# Side-chain changes in a nanobody against a bacterial antitoxin

An aspartate on a helix of the target, a bacterial antitoxin, marked the site studied here, with a second aspartate beside it and a leucine one turn further along. The binder was a 124-residue nanobody (VHH). All structures and outcomes described here were predicted by a model, and none was measured.

Target sequence: MMNNFYYWLQRELEQELSKVYKKIHRTAIFRDRFYIWFLNNEDSISIPLNVMKSIYDNGKSIKELSSLIDDAYLARIKK

Starting nanobody: QVQLVESGGGLVQPGGSLRLSCAASGFTFSDYRMGWFRQDPGKEREFVAALSSSGRAAAYADSVKGRFTISRDNAKNTLYLQMNNPKPEDTAVYYCARYKYRGDPRDPDNVAYWGQGTQVTVSS

Backbone model:
């Protein structure tokens, strides 16, 4: 029961995201953040785990998650 | 079929303002990062601005920061570029762009679809 969130993050979510992003290089959990690498080690974003938990608890919306990913990605490409 | 139709271009005086619109159809607009590029005759397309699918995060070319604002209305499937304090150097054809799902927004090779363009002319 308590593992359902981490199971979703580690086993199910990458498959769901790959339907949207074509390819996910890898994911990881580190220091209370969920990391996603898209093409290679330079093409990445991270999202706080508490935000991921909120998505999980509120229906696991891939659309909402994809929107947050795009926000984070674009914010990293400043200037 | 993806369609991007720009409007709102025209002649503007320096120090004035102009608002460009891009009407999108043929895809789920709210799923995609969008942007504006511009092109002078005989030159390559130049990045102007990009906006995340939600509209919450934006990136701008240094030459337009503080003067131009990109925005979107996902309910109306429309992207905007507010051009304040335009300068003669801003004279160009402006293109609406739908990006591929990731990549550097400043690189035109990461654009999947282009609009037909709208001319903006800033008088000197």
């Amino acid at each position: 029961m308590m593992n359902n969130f981490y199971y979703w993050l580690q086993r199910e979510l990458e498959q769901e995201l790959s339907k949207v992003y074509k390819k996910i290089h890898r994911t990881a959990i580190f220091r209370d953040r969920f990391y996603i690498w898209f093409l290679n080690n330079e093409d990445s974003i991270s999202i706080p785990l508490n935000v991921m938990k909120s998505i999980y608890d509120n229906g696991k919306s891939i659309k909402e998650l994809s929107s947050l990913i795009d926000d984070a990605y674009l914010a990293r490409i400043k200037k | 079929q993806v369609q991007l139709v720009e409007s709102g271009g025209g002649l503007v005086q320096p120090g004035g303002s102009l608002r460009l619109s891009c009407a999108a159809s043929g895809f789920t607009f709210s799923d995609y990062r969008m942007g504006w590029f511009r092109q002078d005759p005989g030159k390559e397309r130049e990045f102007v601005a990009a906006l995340s699918s939600s509209g919450r995060a934006a990136a701008y070319a240094d030459s337009v920061k503080g003067r131009f604002t990109i925005s979107r209305d996902n309910a109306k499937n429309t992207l905007y570029l507010q051009m304040n304090n335009p300068k003669p150097e801003d004279t160009a054809v402006y293109y609406c762009a739908r990006y591929k799902y990731r990549g550097d927004p400043r690189d035109p090779d990461n654009v999947a679809y282009w609009g037909q363009g709208t001319q903006v002319t800033v008088s000197s």

Residues are numbered sequentially along each chain, not by an antibody scheme. At the start, that aspartate, Asp70, formed a salt bridge with the binder's Arg33 in CDR1 and a hydrogen bond with the backbone of Ser53 in CDR2. The target's Asp71 was held by Ser52, Ser54, Arg56 and Ala57 of CDR2, while its Leu74 lay against the binder's Arg33, Ser52 and Pro105. Each design was made from, and compared with, the current lead, which was initially this starting sequence.

## P105L

P105L scored below the starting design. Pro105, in CDR3, had rested against the target's Leu74 and Ile77, but with leucine the model could not place the nanobody reliably. Leucine is also hydrophobic, so the cause may have been its shape or the loss of proline's restraint on the loop. The change was dropped.

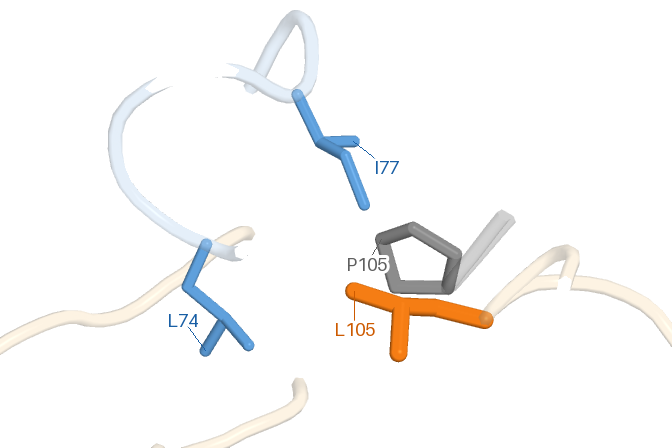
P105L is shown beside Leu74 and Ile77, with the old side chain in gray, the new one in orange and target residues in blue. Throughout, dashed lines are the polar contacts of just the one model drawn; a bond that most other predictions lack is treated as absent in the text.

## S53T/Y101I

S53T/Y101I came out ahead in the prediction. In CDR2, Thr53 kept serine's backbone hydrogen bond to the target's Asp70 and, with an extra methyl group, also packed against it. In CDR3, Tyr101 had only grazed the target's Tyr21 and Lys23, whereas Ile101 settled against Tyr21. Either improvement in packing could have been responsible, and the pair was carried forward as the current lead.

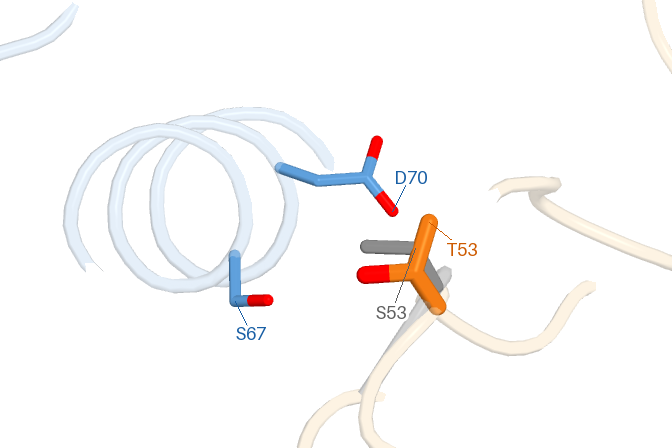
S53T is shown with the target's Ser67 and Asp70.

## T53P/R56S

Predicted affinity decreased sharply with T53P/R56S, and no dependable binding mode emerged. Serine is too short and lacks the charge to replace the salt bridge from Arg56 to the target's Asp71. Proline has no backbone NH and may have disrupted the bond from position 53 to the target's Asp70. These two CDR2 effects could not be separated, and neither change was kept.

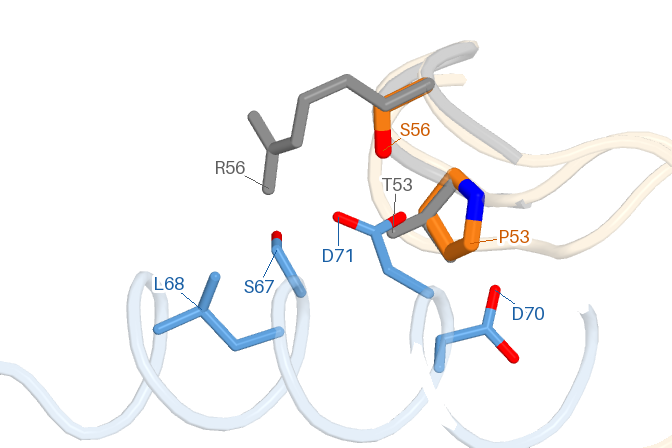
R56S and T53P are laid onto the earlier design's pose, near the target's Ser67, Leu68, Asp70 and Asp71.

## R56H/D104F

R56H/D104F was expected to be a much weaker binder, and its position on the target was uncertain. Histidine is shorter than arginine and mostly neutral, making it a poor substitute in the salt bridge with the target's Asp71. Asp104 in CDR3 had only skirted the target's Tyr73 and Ile77, and the effect of a bulky ring there remained unknown. The current lead stood.

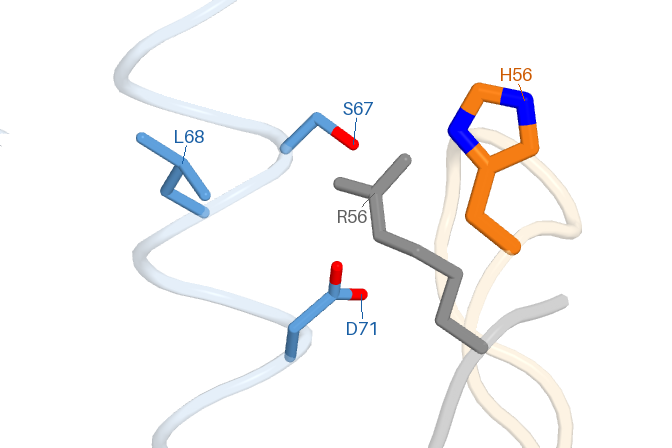
R56H appears with the target's Ser67, Leu68 and Asp71.

## R56G

R56G alone was predicted to destabilize the complex greatly and was discarded. Without a side chain, position 56 lost its salt bridge and hardly reached the target's Asp71. CDR3 also loosened, as Ile101 left the target's Tyr21 and Arg102 left its Phe38. Losing Arg56 was therefore enough for a large penalty, which may also account for much of the two preceding results.

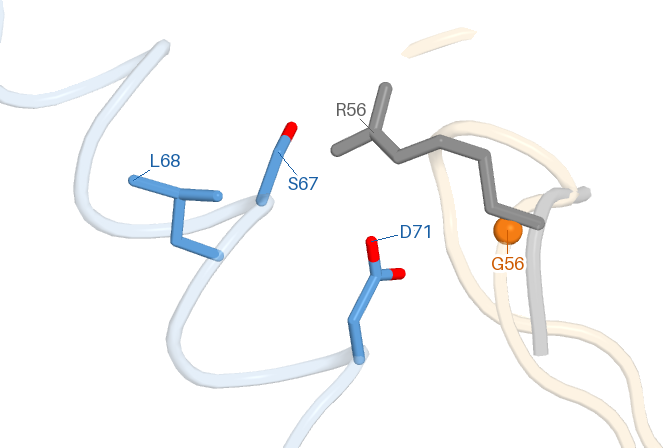
R56G is drawn next to the target's Ser67, Leu68 and Asp71.

## G103E

Predicted affinity increased with G103E. Gly103 in CDR3 had made only glancing contact with the target's Tyr73. Glutamate lay against the target's Tyr21, Lys22, Leu39 and Tyr73, hydrogen-bonded to the backbone of Lys22 and Lys23, and bonded to Tyr73 through its own backbone. A carboxylate accepts hydrogen bonds well from exposed backbone NH groups, which probably suited it to this target loop.

Nearby, the binder's Arg102 exchanged its contact with Phe38 for a backbone-to-backbone bond with Val20, and Ile101 moved from Tyr21 to Lys22. The binder's Ala50 reached Leu74, while Thr53 lost its packing against Asp70. This design became the current lead.

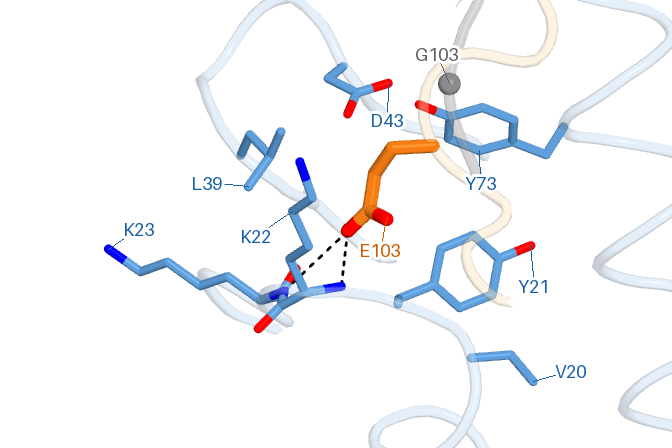
G103E is shown among the target's Val20, Tyr21, Lys22, Lys23, Leu39, Asp43 and Tyr73.

## D104R

D104R scored above the current lead and replaced it. Asp104 had made no lasting contact, but arginine formed salt bridges with Glu42 and Asp43 in the target's strand region. It also lay along Leu39 and Lys79 and bonded to Tyr73 through its backbone. Pairing with the acidic patch apparently outweighed the nearby positive charge of Lys79.

Elsewhere in CDR3, Glu103 reached the target's Phe38, and Arg106 engaged its Lys79 and the backbone of Lys78. The binder's Ala59 and Pro105 lost touch with Leu74 and Ile77, respectively.

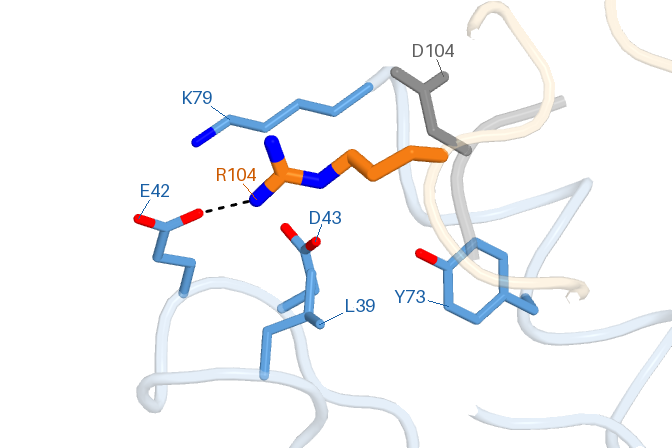
D104R is shown with the target's Leu39, Glu42, Asp43, Tyr73 and Lys79.

## R33D/R102K

R33D/R102K came out far behind in the prediction, with no reliable placement on the target. R33D put a negative charge where arginine had paired with the target's Asp70, so repulsion was likely. Arg102 had lain against the target's Val20, Tyr21 and Asp70 and hydrogen-bonded to Ser66, an arrangement that lysine might not reproduce despite its charge. Their separate costs were unknown, and both changes were set aside.

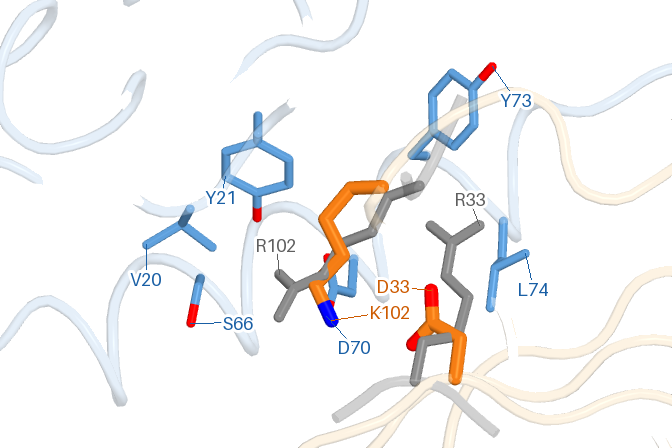
R102K and R33D appear with the target's Val20, Tyr21, Ser66, Asp70, Tyr73 and Leu74.

## P105I

P105I was expected to be a weaker binder than the current lead and was not adopted. Isoleucine kept proline's contact with the target's Leu74 and added Lys79, but the binder's Glu103 came away from Phe38 and Tyr73. As with leucine, a branched hydrophobic side chain fared poorly here, possibly because it disturbed the fit of the CDR3 loop.

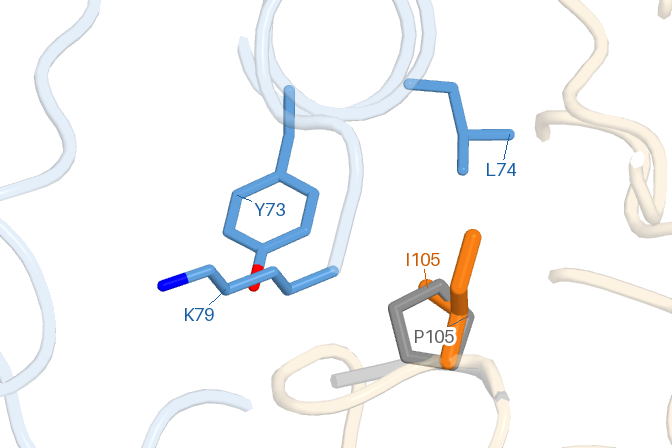
P105I is drawn beside the target's Tyr73, Leu74 and Lys79.

## A58I/R102F

A58I/R102F scored far below the current lead. Position 58 in CDR2 only brushed the target's Leu74, before and after. Phe102 nestled among the target's Tyr21, Phe38, Ile69, Asp70 and Tyr73, but lacked arginine's bonds to Ser66 and the Val20 backbone. The binder's Glu103 also lost its hold on Tyr21 and Lys22. The new aromatic packing seemed a poor trade for that polar network, although A58I may have contributed. Neither change was retained.

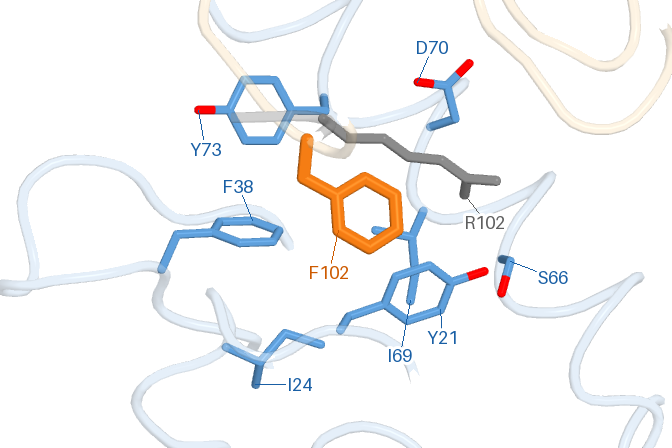
R102F is shown among the target's Tyr21, Phe38, Ile69, Asp70 and Tyr73.

## P105Q

Predicted affinity was essentially unchanged by P105Q, so the current lead kept proline. Glutamine preserved the contact with the target's Leu74 and added hydrogen bonds to the backbone of Ile77 and, through its own backbone, that of Lys79. These bonds brought no net benefit, but the result suggested that proline was not essential and that size alone did not explain the leucine and isoleucine outcomes.

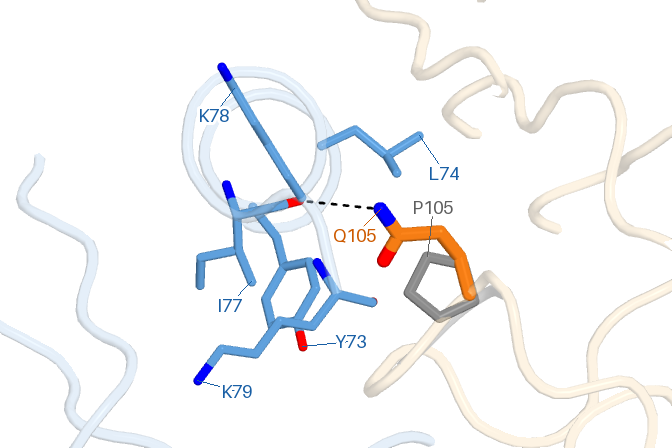
P105Q appears with the target's Tyr73, Leu74, Ile77, Lys78 and Lys79.

## R102G

R102G was predicted to destabilize the complex severely and was rejected. Glycine made only faint contact with the target's Tyr21 and Tyr73, and the bonds to Val20 and Ser66 disappeared. The binder's Glu103 lost Tyr21 and its bond to the Lys22 backbone, while Thr53 traded a bond to Ser67 for packing against Asp70. This single change suggested that Arg102 both gripped the target and positioned its neighbor.

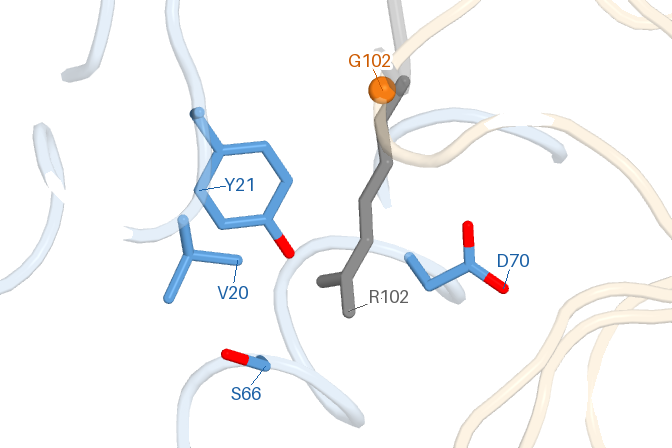
R102G is shown with the target's Val20, Tyr21, Ser66 and Asp70.

## S52N/R102I

With S52N/R102I, predicted affinity fell steeply and the model found no convincing complex. Ser52 in CDR2 had fitted against the target's Asp70 and Asp71 and hydrogen-bonded to the latter, where the larger asparagine may have been crowded. Isoleucine at 102 could not supply a side-chain bond to the target's Ser66. Because the arginine was also lost, the cost of S52N remained unclear. The current lead was unchanged.

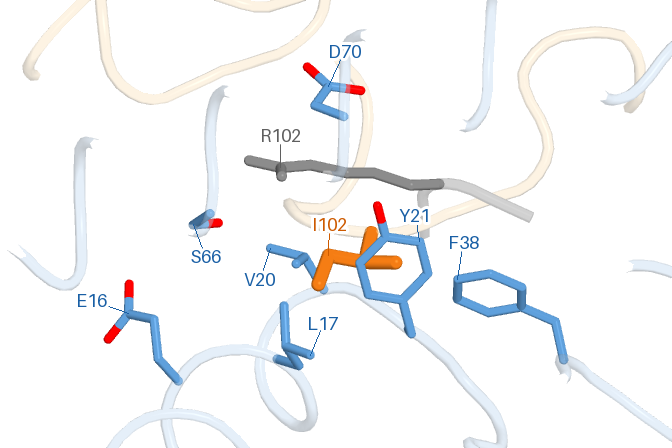
R102I is laid onto the earlier design's pose, near the target's Val20, Tyr21, Phe38, Ser66 and Asp70.

## R33Y/I101T

R33Y/I101T finished well behind in the prediction and was not kept. Tyr33 lay against the target's Asp70, Tyr73 and Leu74 and bonded to the Asp70 backbone, but could not form a salt bridge. Thr101 lost isoleucine's contact with the target's Lys22. The binder's Arg102 paired with Asp70 instead, while CDR2 rearranged: Ser52 lost its packing against Asp71, and Thr53 exchanged its earlier hydrogen bonds for a different one to Asp70. Either change could have contributed to the decline.

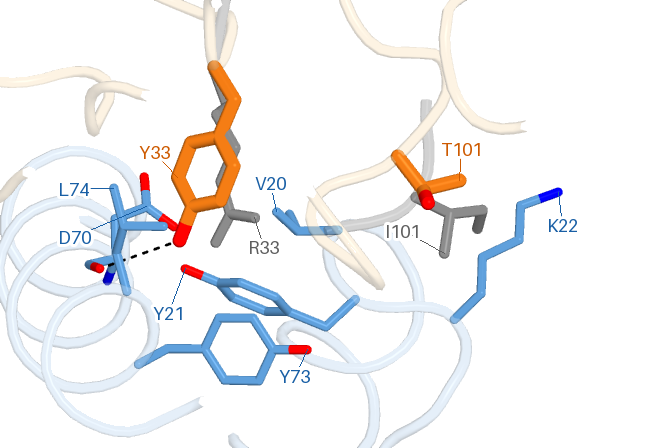
R33Y and I101T are drawn with the target's Tyr21, Lys22, Asp70, Tyr73 and Leu74.

## R33W

R33W by itself was expected to give a much weaker binder and was dropped. Tryptophan hydrogen-bonded to the target's Asp70 and covered Tyr73 and Leu74, and the binder's Arg102 again took over the salt bridge. However, Ser52 lost its packing against both aspartates, and the binder's Asp31 lost a salt bridge to the target's Lys63. A large neutral ring apparently could not replace Arg33, even with new CDR3 contacts to the target's Ile77.

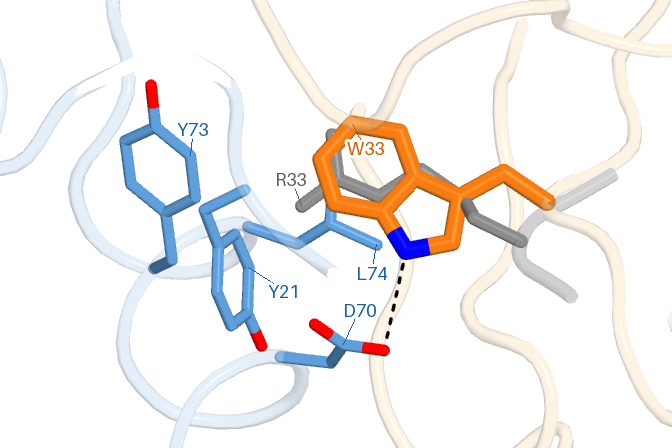
R33W is shown beside the target's Tyr21, Asp70, Tyr73 and Leu74.

## I101A/R102W

I101A/R102W led to a large decrease in predicted affinity. Ala101 no longer reached the target's Lys22. Trp102 contacted the same target residues as phenylalanine had, likewise without bonding to Val20 or Ser66, and the binder's Glu103 again let go of Tyr21 and Lys22. The recurring pattern pointed toward position 102, though a cost from I101A could not be excluded. Both changes were discarded.

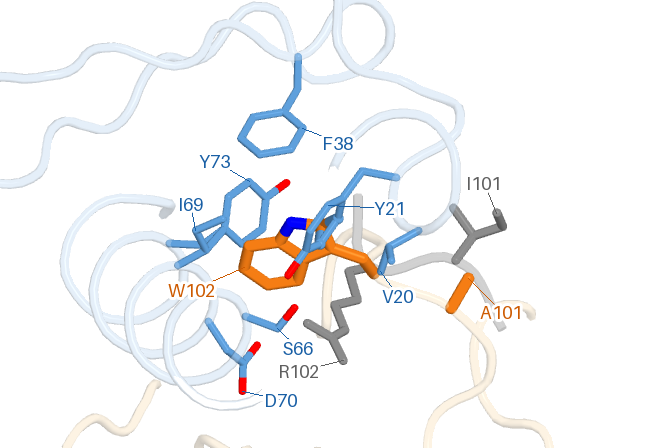
R102W and I101A appear with the target's Val20, Tyr21, Phe38, Ile69, Asp70 and Tyr73.

## R102W/E103G

R102W/E103G scored far below the current lead, which stayed in place. Trp102 lay against the target's Tyr21, Lys23, Phe38 and Tyr73 but lacked arginine's hydrogen bonds. Gly103 gave up glutamate's packing and its bonds to the backbone of the target's Lys22 and Lys23, and the binder's Arg104 lost its bond to Tyr73. Aromatic bulk evidently did not compensate for removing both polar side chains.

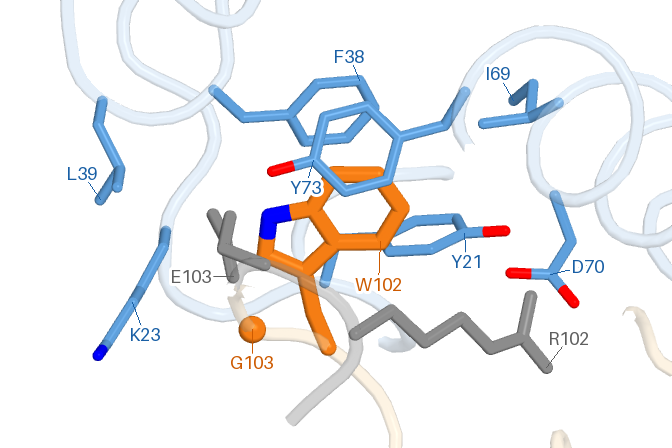
R102W and E103G are shown among the target's Tyr21, Lys23, Phe38, Leu39 and Tyr73.

## R33N/L51F

R33N/L51F was predicted to destabilize the complex markedly, leaving no trustworthy pose. Asparagine, short and neutral, could not maintain the salt bridge with the target's Asp70. Leu51 in CDR2 had scarcely met the target's Leu74, so the contacts said little about phenylalanine there. Neither change was carried forward.

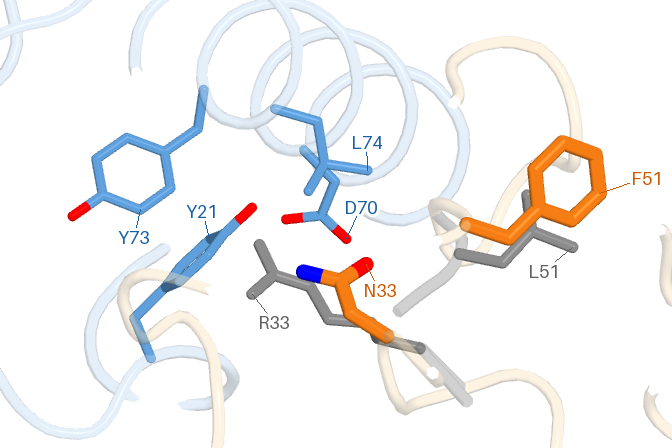
R33N and L51F are drawn with the target's Tyr21, Asp70, Tyr73 and Leu74.

## The resulting design

The best design carried S53T/Y101I/G103E/D104R. It scored far above the start, and its interface was predicted with confidence.

Final nanobody: QVQLVESGGGLVQPGGSLRLSCAASGFTFSDYRMGWFRQDPGKEREFVAALSTSGRAAAYADSVKGRFTISRDNAKNTLYLQMNNPKPEDTAVYYCARYKIRERPRDPDNVAYWGQGTQVTVSS

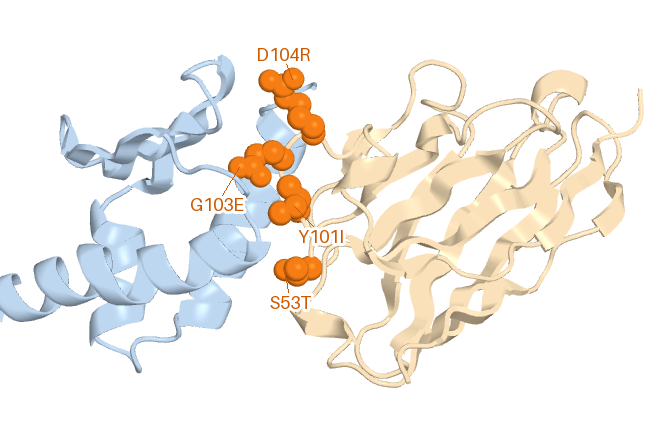
The whole final complex is shown with the target in pale blue, the binder in pale orange and the side chains that differ from the start as orange spheres.

## What the predictions favored at this site

The predictions favored arginines at binder positions 33 and 56, paired with the target's Asp70 and Asp71. Small hydroxyl-bearing residues at 52 to 54 added hydrogen bonds along the same helix. In CDR3, they favored Arg102 against Val20, Tyr21 and Ser66, Glu103 bonding to the backbone of Lys22 and Lys23, and Arg104 reaching Glu42 and Asp43. Thr53 and Ile101 were beneficial as a pair, with their individual shares unresolved. Position 105, beside the target's Leu74, accepted proline or glutamine.

The changes to avoid were leucine or isoleucine at 105 and replacement of Arg33, Arg56 or Arg102, even by aromatic rings that offered new packing. Overall, the predictions favored long, charged side chains matched to specific polar partners on the target over added hydrophobic bulk.